Client: The target is a JAB domain-containing protein from Bacillales: MTTLYLTETAWSQIRRAVGHYPELETGGILLGYKQDANSWIITFASEPGPNALRMQHSILFDDNYLHRIIKRKTRPNSKIQYIGDWHSHTMPRLTPSRTDKNTFVQKSNQNEYRSNSPIMLIVGYNRQKQLMARGYFLEKGIRSFSKIEVQTSQAAQ

The starting minibinder is: MPVFLDVLSVEELREALKKNGVKDEAEVLVRVSGWGEEPTDEDIKRLAEFIKEKFGLDLKLRRVE

Structure prediction before any mutation:
Amino acid sequence: MTTLYLTETAWSQIRRAVGHYPELETGGILLGYKQDANSWIITFASEPGPNALRMQHSILFDDNYLHRIIKRKTRPNSKIQYIGDWHSHTMPRLTPSRTDKNTFVQKSNQNEYRSNSPIMLIVGYNRQKQLMARGYFLEKGIRSFSKIEVQTSQAAQ
Amino acid sequence: MPVFLDVLSVEELREALKKNGVKDEAEVLVRVSGWGEEPTDEDIKRLAEFIKEKFGLDLKLRRVE
């Protein structure tokens, strides 16, 4: 069983970003860490950048912006690293398209976006206007997470 | 002599146009762009408008069929 965790902060960042562009695809990078063989934690989700191009069925990210985020928010030996990308779909389907699958594999091979077990998070509104998510990771092909869980903001003990 | 665009980011788009020597009025075939699905006609129009605004090129974009 593989679980993808998001902090409440990261989920709020995604919800806010999608809410600004309900009829266009949007997205960004994910920062966090792989906790163990069966769990990943997303702690930060970016916007795609001021020079990104959002379209109805596609999005092109602003790489210069995203590279600056990685430099600013991570260090080579820190716990928090670049671990993947997210993007929204304008339709309720949260399975990756052929284009999404190709991009996931191609991006995993780029030095600036290198990760040992990169993830792809796809979000979108269901018919009840609730924001839903499906997660995928790359280990001998594209595999789906068994569960996605948003961590609560309850006070630490 | 169509040019095919299959890029993942805005910077890759810039480099692809430059590398292929794309000039004003060029016809460019768009197959796959970034994250998402096959682009709609509106997506292609937005892409052409973006290229004009950011790179100063008036291109004739068409989807690859």

Consultant: All structures and effects here come from computational assessment of the interface, not from experiment.

Client: What does S9I do, in the loop before the binder's first helix?

Consultant: It is predicted to be strongly deleterious, so the starting design remains the current lead. Binder S9 rests against target D63 and hydrogen-bonds to it, whereas the variant has no reliable modelled placement. A bulky, branched hydrocarbon probably sits poorly beside a carboxylate that accommodates a small polar residue.

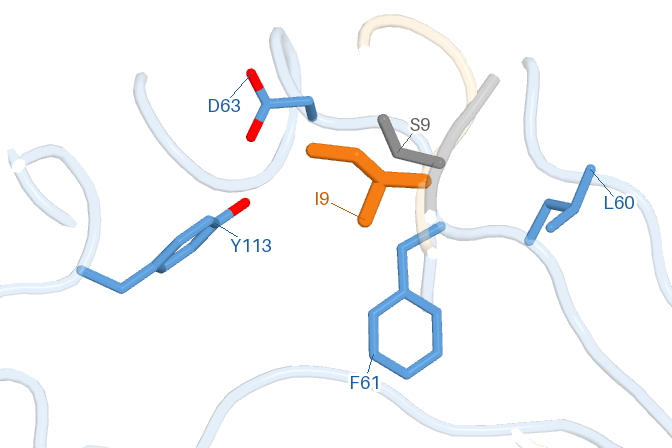
Binder edit S9I, with the old side chain gray, the new one orange, and target L60, F61, D63 and Y113 blue. Only one of the repeated predictions is pictured each time, with dashes for its possible hydrogen bonds; the discussion ignores those that don't recur across predictions.

Client: What about D43Y/F50L, both in the second helix?

Consultant: That variant ranks far lower and is dropped. Binder D43 lies against target M55 and Q56 and hydrogen-bonds to the backbone of Q56 and H57, while binder F50 covers target L53. The edits enlarge a compact polar residue and shrink a hydrophobic one. No dependable complex emerges, and either edit could be responsible.

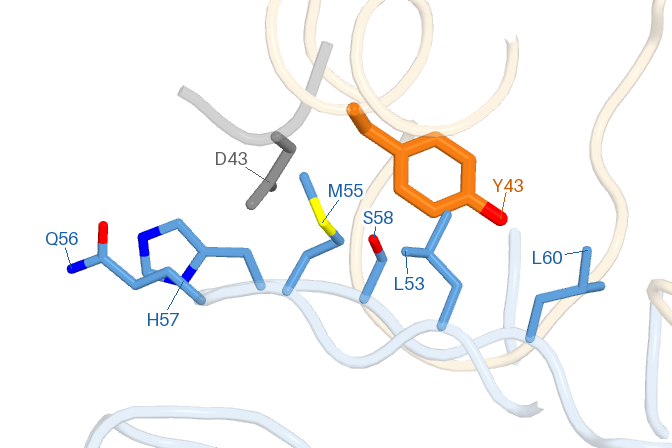
Binder edit D43Y among target L53, M55, Q56, H57, S58 and L60.

Client: How does E11S fare in the first helix?

Consultant: Predicted affinity rises, and this becomes the current lead. Binder E11 hydrogen-bonds to target N64; serine instead bonds to target D63 through both its side chain and its backbone. A close approach between binder E12 and target D63 also disappears. Less negative charge facing this acidic patch plausibly helps.

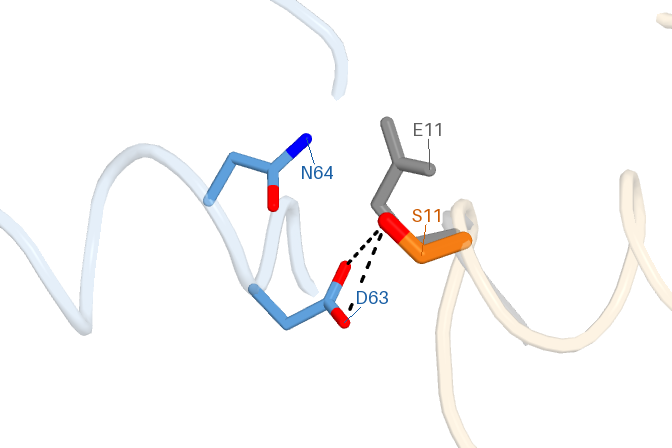
Binder edit E11S beside target D63 and N64.

Client: And W35L/D43T, in the binder's central loop and second helix?

Consultant: The pair is predicted to destabilize the complex severely and is not kept. Binder W35 nestles among target F61, D85, H87, D100, T103, F104 and M120, with a hydrogen bond to D85. Leucine lacks its broad ring and ring NH, and threonine lacks the carboxylate that binder D43 offers the target backbone. The variant cannot be placed with confidence, and this comparison does not separate the edits.

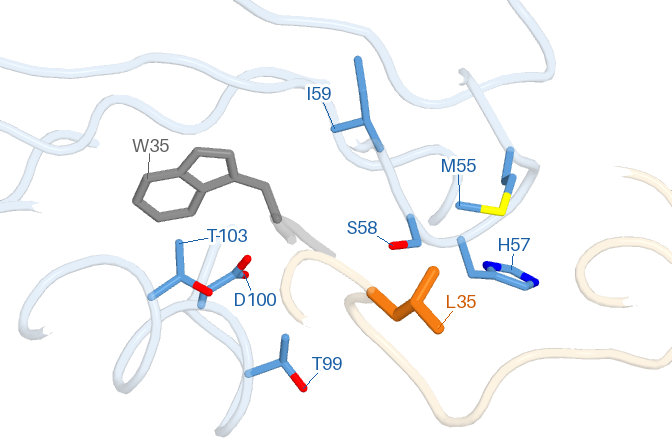
Binder edit W35L, laid onto the earlier design's pose, with target M55, H57, S58, I59, T99, D100 and T103.

Client: What happens with F50V?

Consultant: It ranks lower, so phenylalanine stays. Valine still touches target L53, but I would infer that it covers that leucine less fully than an aromatic ring does. Elsewhere, binder L8 loses contact with target T103, and binder S11 rearranges its hydrogen bonds, so the effect may not be purely local.

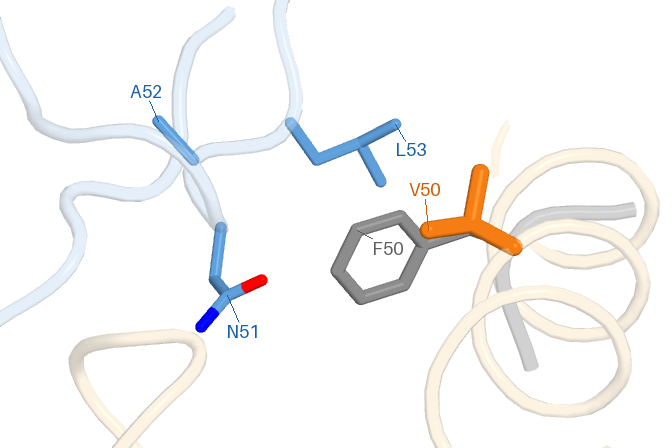
Binder edit F50V near target N51, A52 and L53.

Client: What about L13F/F50Y, one edit in each helix?

Consultant: Predicted affinity falls, and neither edit is retained. Binder L13 only grazes target L60, and F13 finds no consistent partner. Binder Y50 keeps the contact with target L53, adds one with N51, and hydrogen-bonds to the backbone of N51 and A52. Those bonds may not repay the cost of taking water from a hydroxyl, or F13 may disturb the binder's own packing.

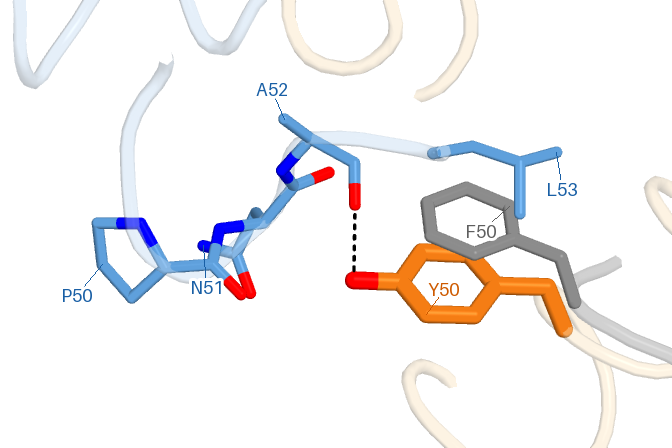
Binder edit F50Y with target P50, N51, A52 and L53.

Client: How does D43N compare?

Consultant: It ranks far below the current lead and is discarded. The hydrogen bonds from binder D43 to the backbone of target Q56 and H57 give way to a model with no trustworthy docking. Asparagine is nearly the same size, which suggests that the carboxylate itself matters: both its oxygens can accept bonds from backbone NH groups, whereas the amide swaps one for a donor and loses the charge.

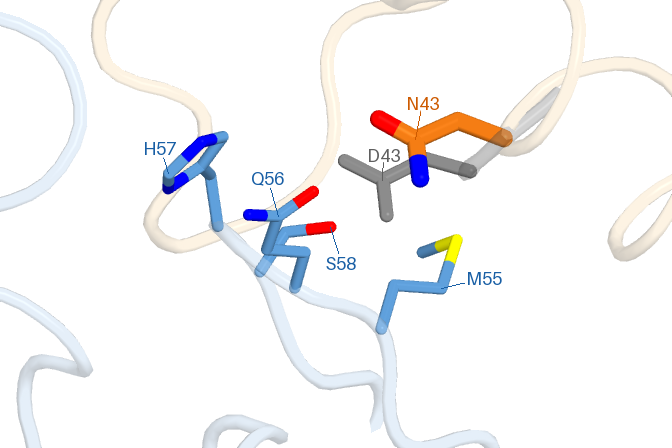
Binder edit D43N against target M55, Q56, H57 and S58.

Client: And W35L by itself?

Consultant: It is predicted to be deleterious, so tryptophan stays. Leucine gives up the whole pocket around target F61, H87 and F104, along with the bond to D85 and the backbone pairing with I59, and merely brushes target R93. Binder V10 also loses target L60. A large, flat ring seems necessary to seat this loop in the pocket.

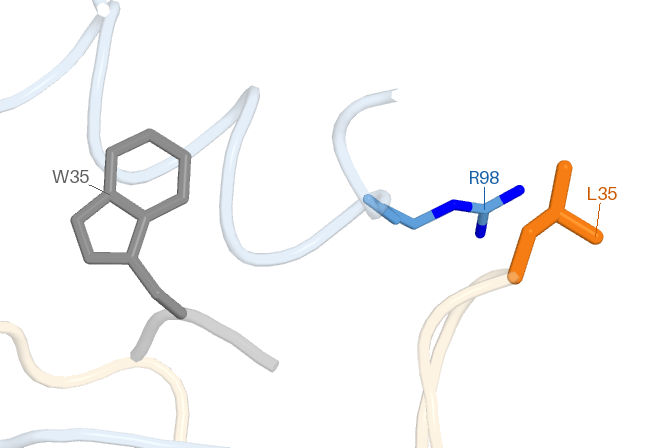
Binder edit W35L, with the old binder laid onto the new pose and target R98 drawn.

Client: What does V7I do in the first strand?

Consultant: It is predicted to stabilize the complex and joins E11S in the current lead. Binder V7 scarcely reaches target L60, while isoleucine settles against it. The extra carbon probably fills a hydrophobic gap while preserving the branching that suits a strand. Binder V10 also gains contacts with target N51 and D62, and binder S11 trades its earlier bonds to target D63 for one to D62.

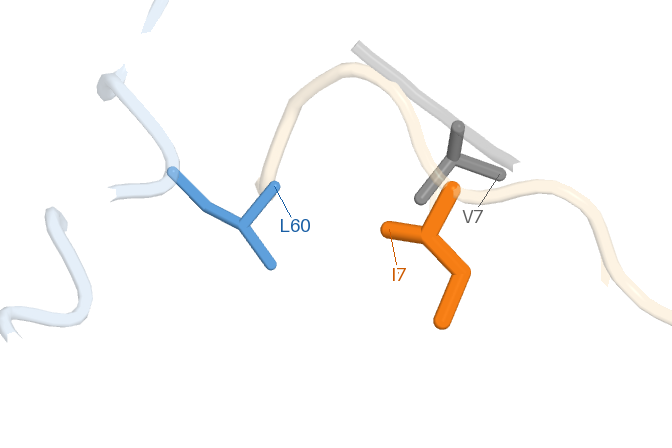
Binder edit V7I next to target L60.

Client: What about the two loop edits L8P/E37D?

Consultant: This variant ranks higher, and both edits carry forward. Binder L8 has only glancing contacts, and P8 just skims target L60. Binder D37 keeps the backbone bonds to target H57 and S58 and the contact with S97, but loses the salt bridge that glutamate makes with target R93. The contacts do not explain the gain. Proline might stiffen its loop, but neither edit can be credited alone.

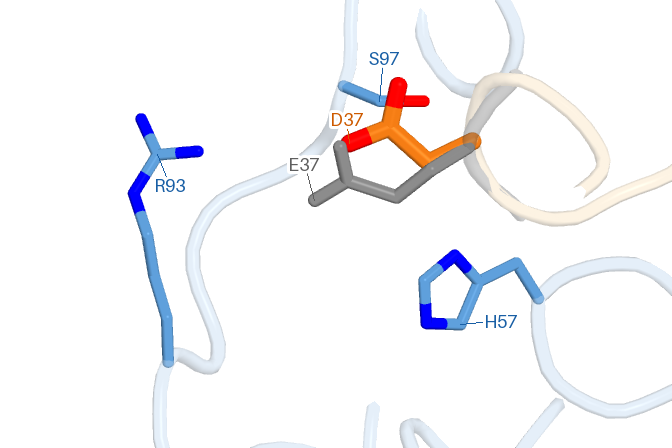
Binder edit E37D with target H57, R93 and S97.

Client: How does K54R fare in the second helix?

Consultant: It is predicted to be neutral, leaving the current lead unchanged. Binder K54 hardly meets target N51, whereas arginine hydrogen-bonds to it. A bond from a long, flexible side chain may be worth little when water can serve both partners equally well.

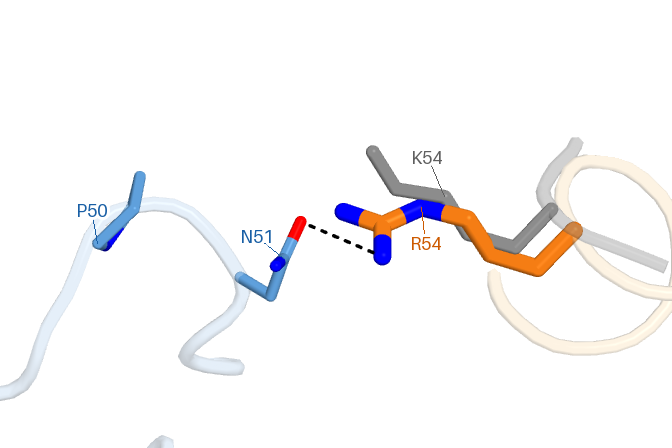
Binder edit K54R near target P50 and N51.

Client: And F50R?

Consultant: Predicted affinity falls sharply, and the edit is rejected. Arginine still lies on target L53, so that contact alone does not account for the drop. A charged, flexible chain is probably a poor substitute for a nonpolar ring against leucine. Farther away, binder D37 loses its backbone bond to target S58 and its contact with S97.

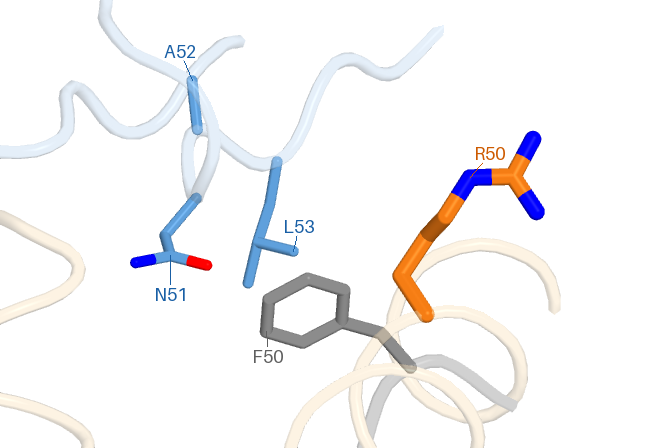
Binder edit F50R beside target N51, A52 and L53.

Client: What happens with G36T in the central loop?

Consultant: It is predicted to be highly deleterious, so glycine stays. The backbone of binder G36 hydrogen-bonds to target S97 and D100. Threonine instead engages target E25, H57, H89 and R93, and the binder shifts, pulling its I7 off target L60 and its V10 off target N51 and D62. The original arrangement apparently needs glycine's small size or backbone freedom.

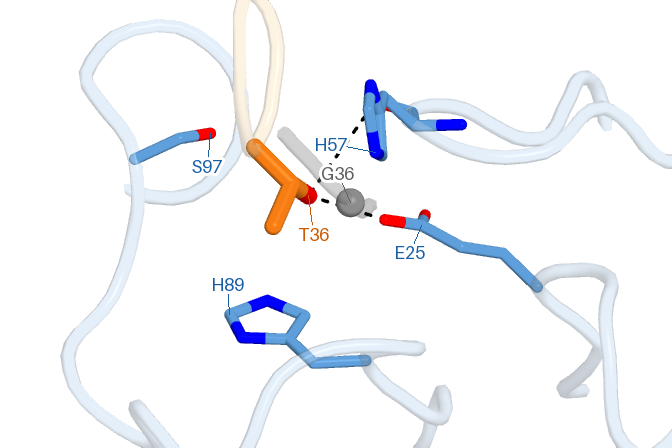
Binder edit G36T, with the old binder laid onto the new pose, among target E25, H57, H89 and S97.

Client: What about L47F in the second helix?

Consultant: It ranks much lower and is set aside. Binder L47 sits against target L53, and phenylalanine reaches both L53 and L60. However, binder V10 loses target D62, binder W35 loses target K107, and binder D37 loses its bond to target S58, though it gains a salt bridge with R93. The larger ring may nudge the rest of the interface out of position.

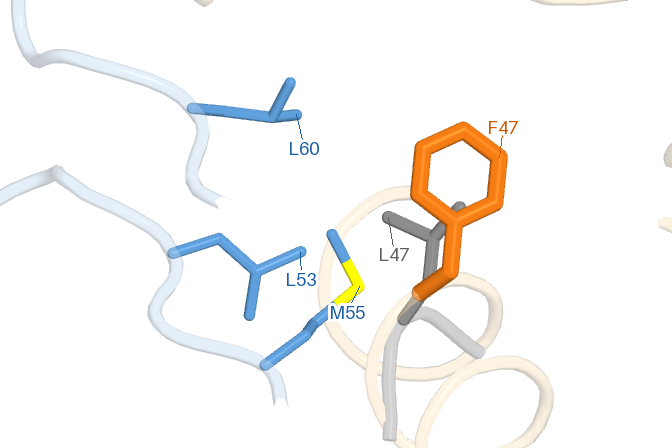
Binder edit L47F with target L53, M55 and L60.

Client: And L47I at the same position?

Consultant: This too is predicted to destabilize the complex greatly, so leucine remains. Isoleucine keeps target L53 and adds M55, which leaves the loss unexplained by contacts. Since both a larger residue and an isomer fare badly, I suspect the site depends on leucine's exact shape. Branching next to the backbone is also less comfortable in a helix.

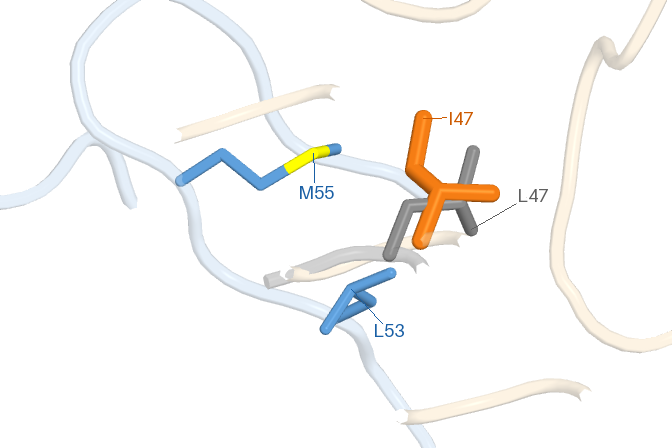
Binder edit L47I against target L53 and M55.

Client: How does S11E/W35F compare?

Consultant: It ranks lower, and the current lead stands. Binder S11 now bonds to the backbone of target D63 and N64; glutamate bonds to N64 but brings its charge close to target D62. Binder F35 keeps most of the pocket, yet loses target F104 and, lacking a ring NH, the hydrogen bond to D85. Both changes look unfavorable, but their shares cannot be separated.

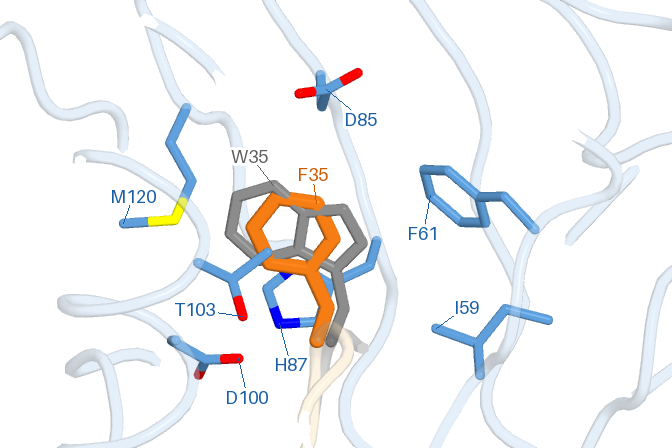
Binder edit W35F among target I59, F61, D85, H87, D100, T103 and M120.

Client: What does R14N do in the first helix?

Consultant: Predicted affinity is essentially unchanged, and the edit is not adopted. Neither arginine nor asparagine makes a lasting contact with the target here, which is probably why losing the length and positive charge matters so little.

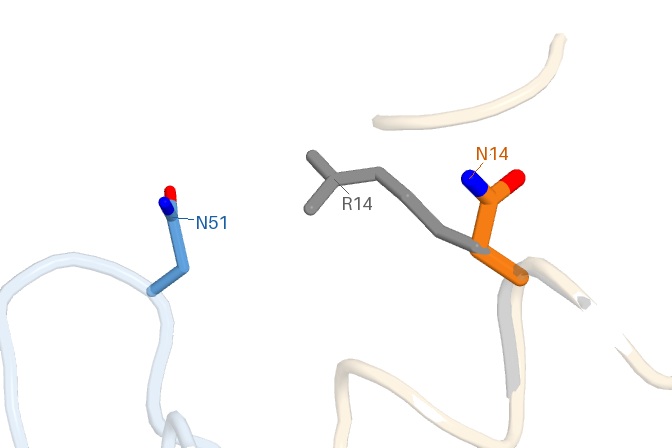
Binder edit R14N with target N51.

Client: And T40S, in the loop leading into the second helix?

Consultant: It ranks about level with the current lead, which keeps threonine. Binder T40 leans on target H57, while serine only brushes Q56 and H57. The packing supplied by threonine's methyl group appears to contribute little.

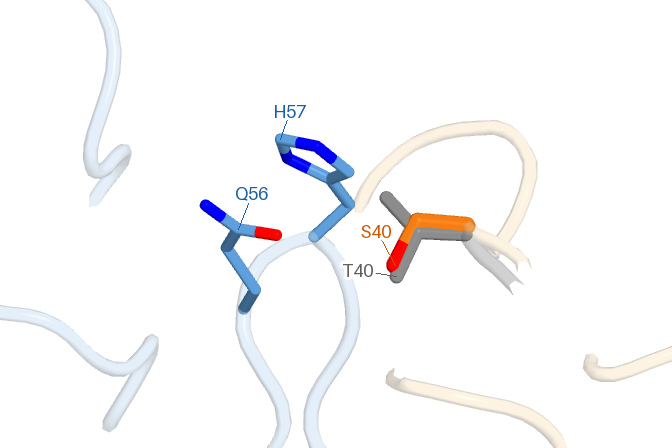
Binder edit T40S near target Q56 and H57.

Client: What about S11P/E38T, in the first helix and central loop?

Consultant: The pair is predicted to be neutral and is not carried forward. Proline replaces serine's hydrogen bonds with packing against target D62, D63 and N64. Binder T38 loses the backbone bond that E38 makes to target H57, and binder S9 loses its bond to target D63. Proline often suits the start of a helix, so its fit may offset these losses, or the bonds may simply be dispensable.

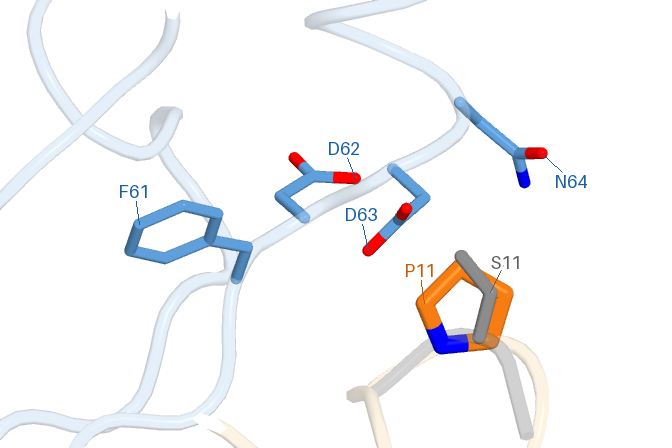
Binder edit S11P beside target F61, D62, D63 and N64.

Client: Which design ranks highest overall?

Consultant: The one carrying V7I/L8P/E11S/E37D. It ranks far above the start, and its interface is predicted with confidence.

Its sequence is: MPVFLDIPSVSELREALKKNGVKDEAEVLVRVSGWGDEPTDEDIKRLAEFIKEKFGLDLKLRRVE

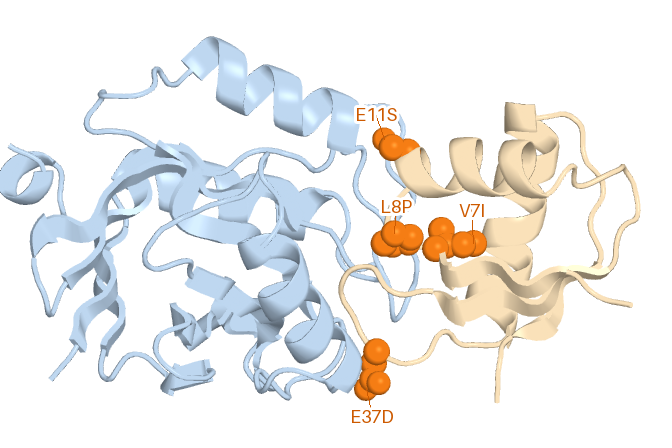
The whole final complex, with the target pale blue, the binder pale orange, and the side chains of V7I/L8P/E11S/E37D as orange spheres.

Client: What does this target want from a binder?

Consultant: The predictions favor a central loop that pairs its backbone with target H57 and I59 and places binder W35 in the pocket around target F61, H87 and F104, hydrogen-bonded to D85. Glycine is favored beside it at binder position 36. On the second helix, they favor binder D43 against the backbone of target Q56 and H57, with binder L47 and F50 covering target L53.

Near the binder's N-terminus, they favor I7 against target L60 and compact, uncharged residues at binder positions 9 and 11, facing target D62 and D63. Between those, binder V10 pairs its backbone with target F61. Binder P8 and D37 are supported only as a pair, while binder positions 14, 40 and 54 tolerate the substitutions tried.

The predictions argue against shrinking binder W35, branching at 9 or 36, neutralizing D43, reshaping L47, or putting a small or charged residue at 50. Added contacts alone are a poor guide, since several variants gain them while predicted affinity falls.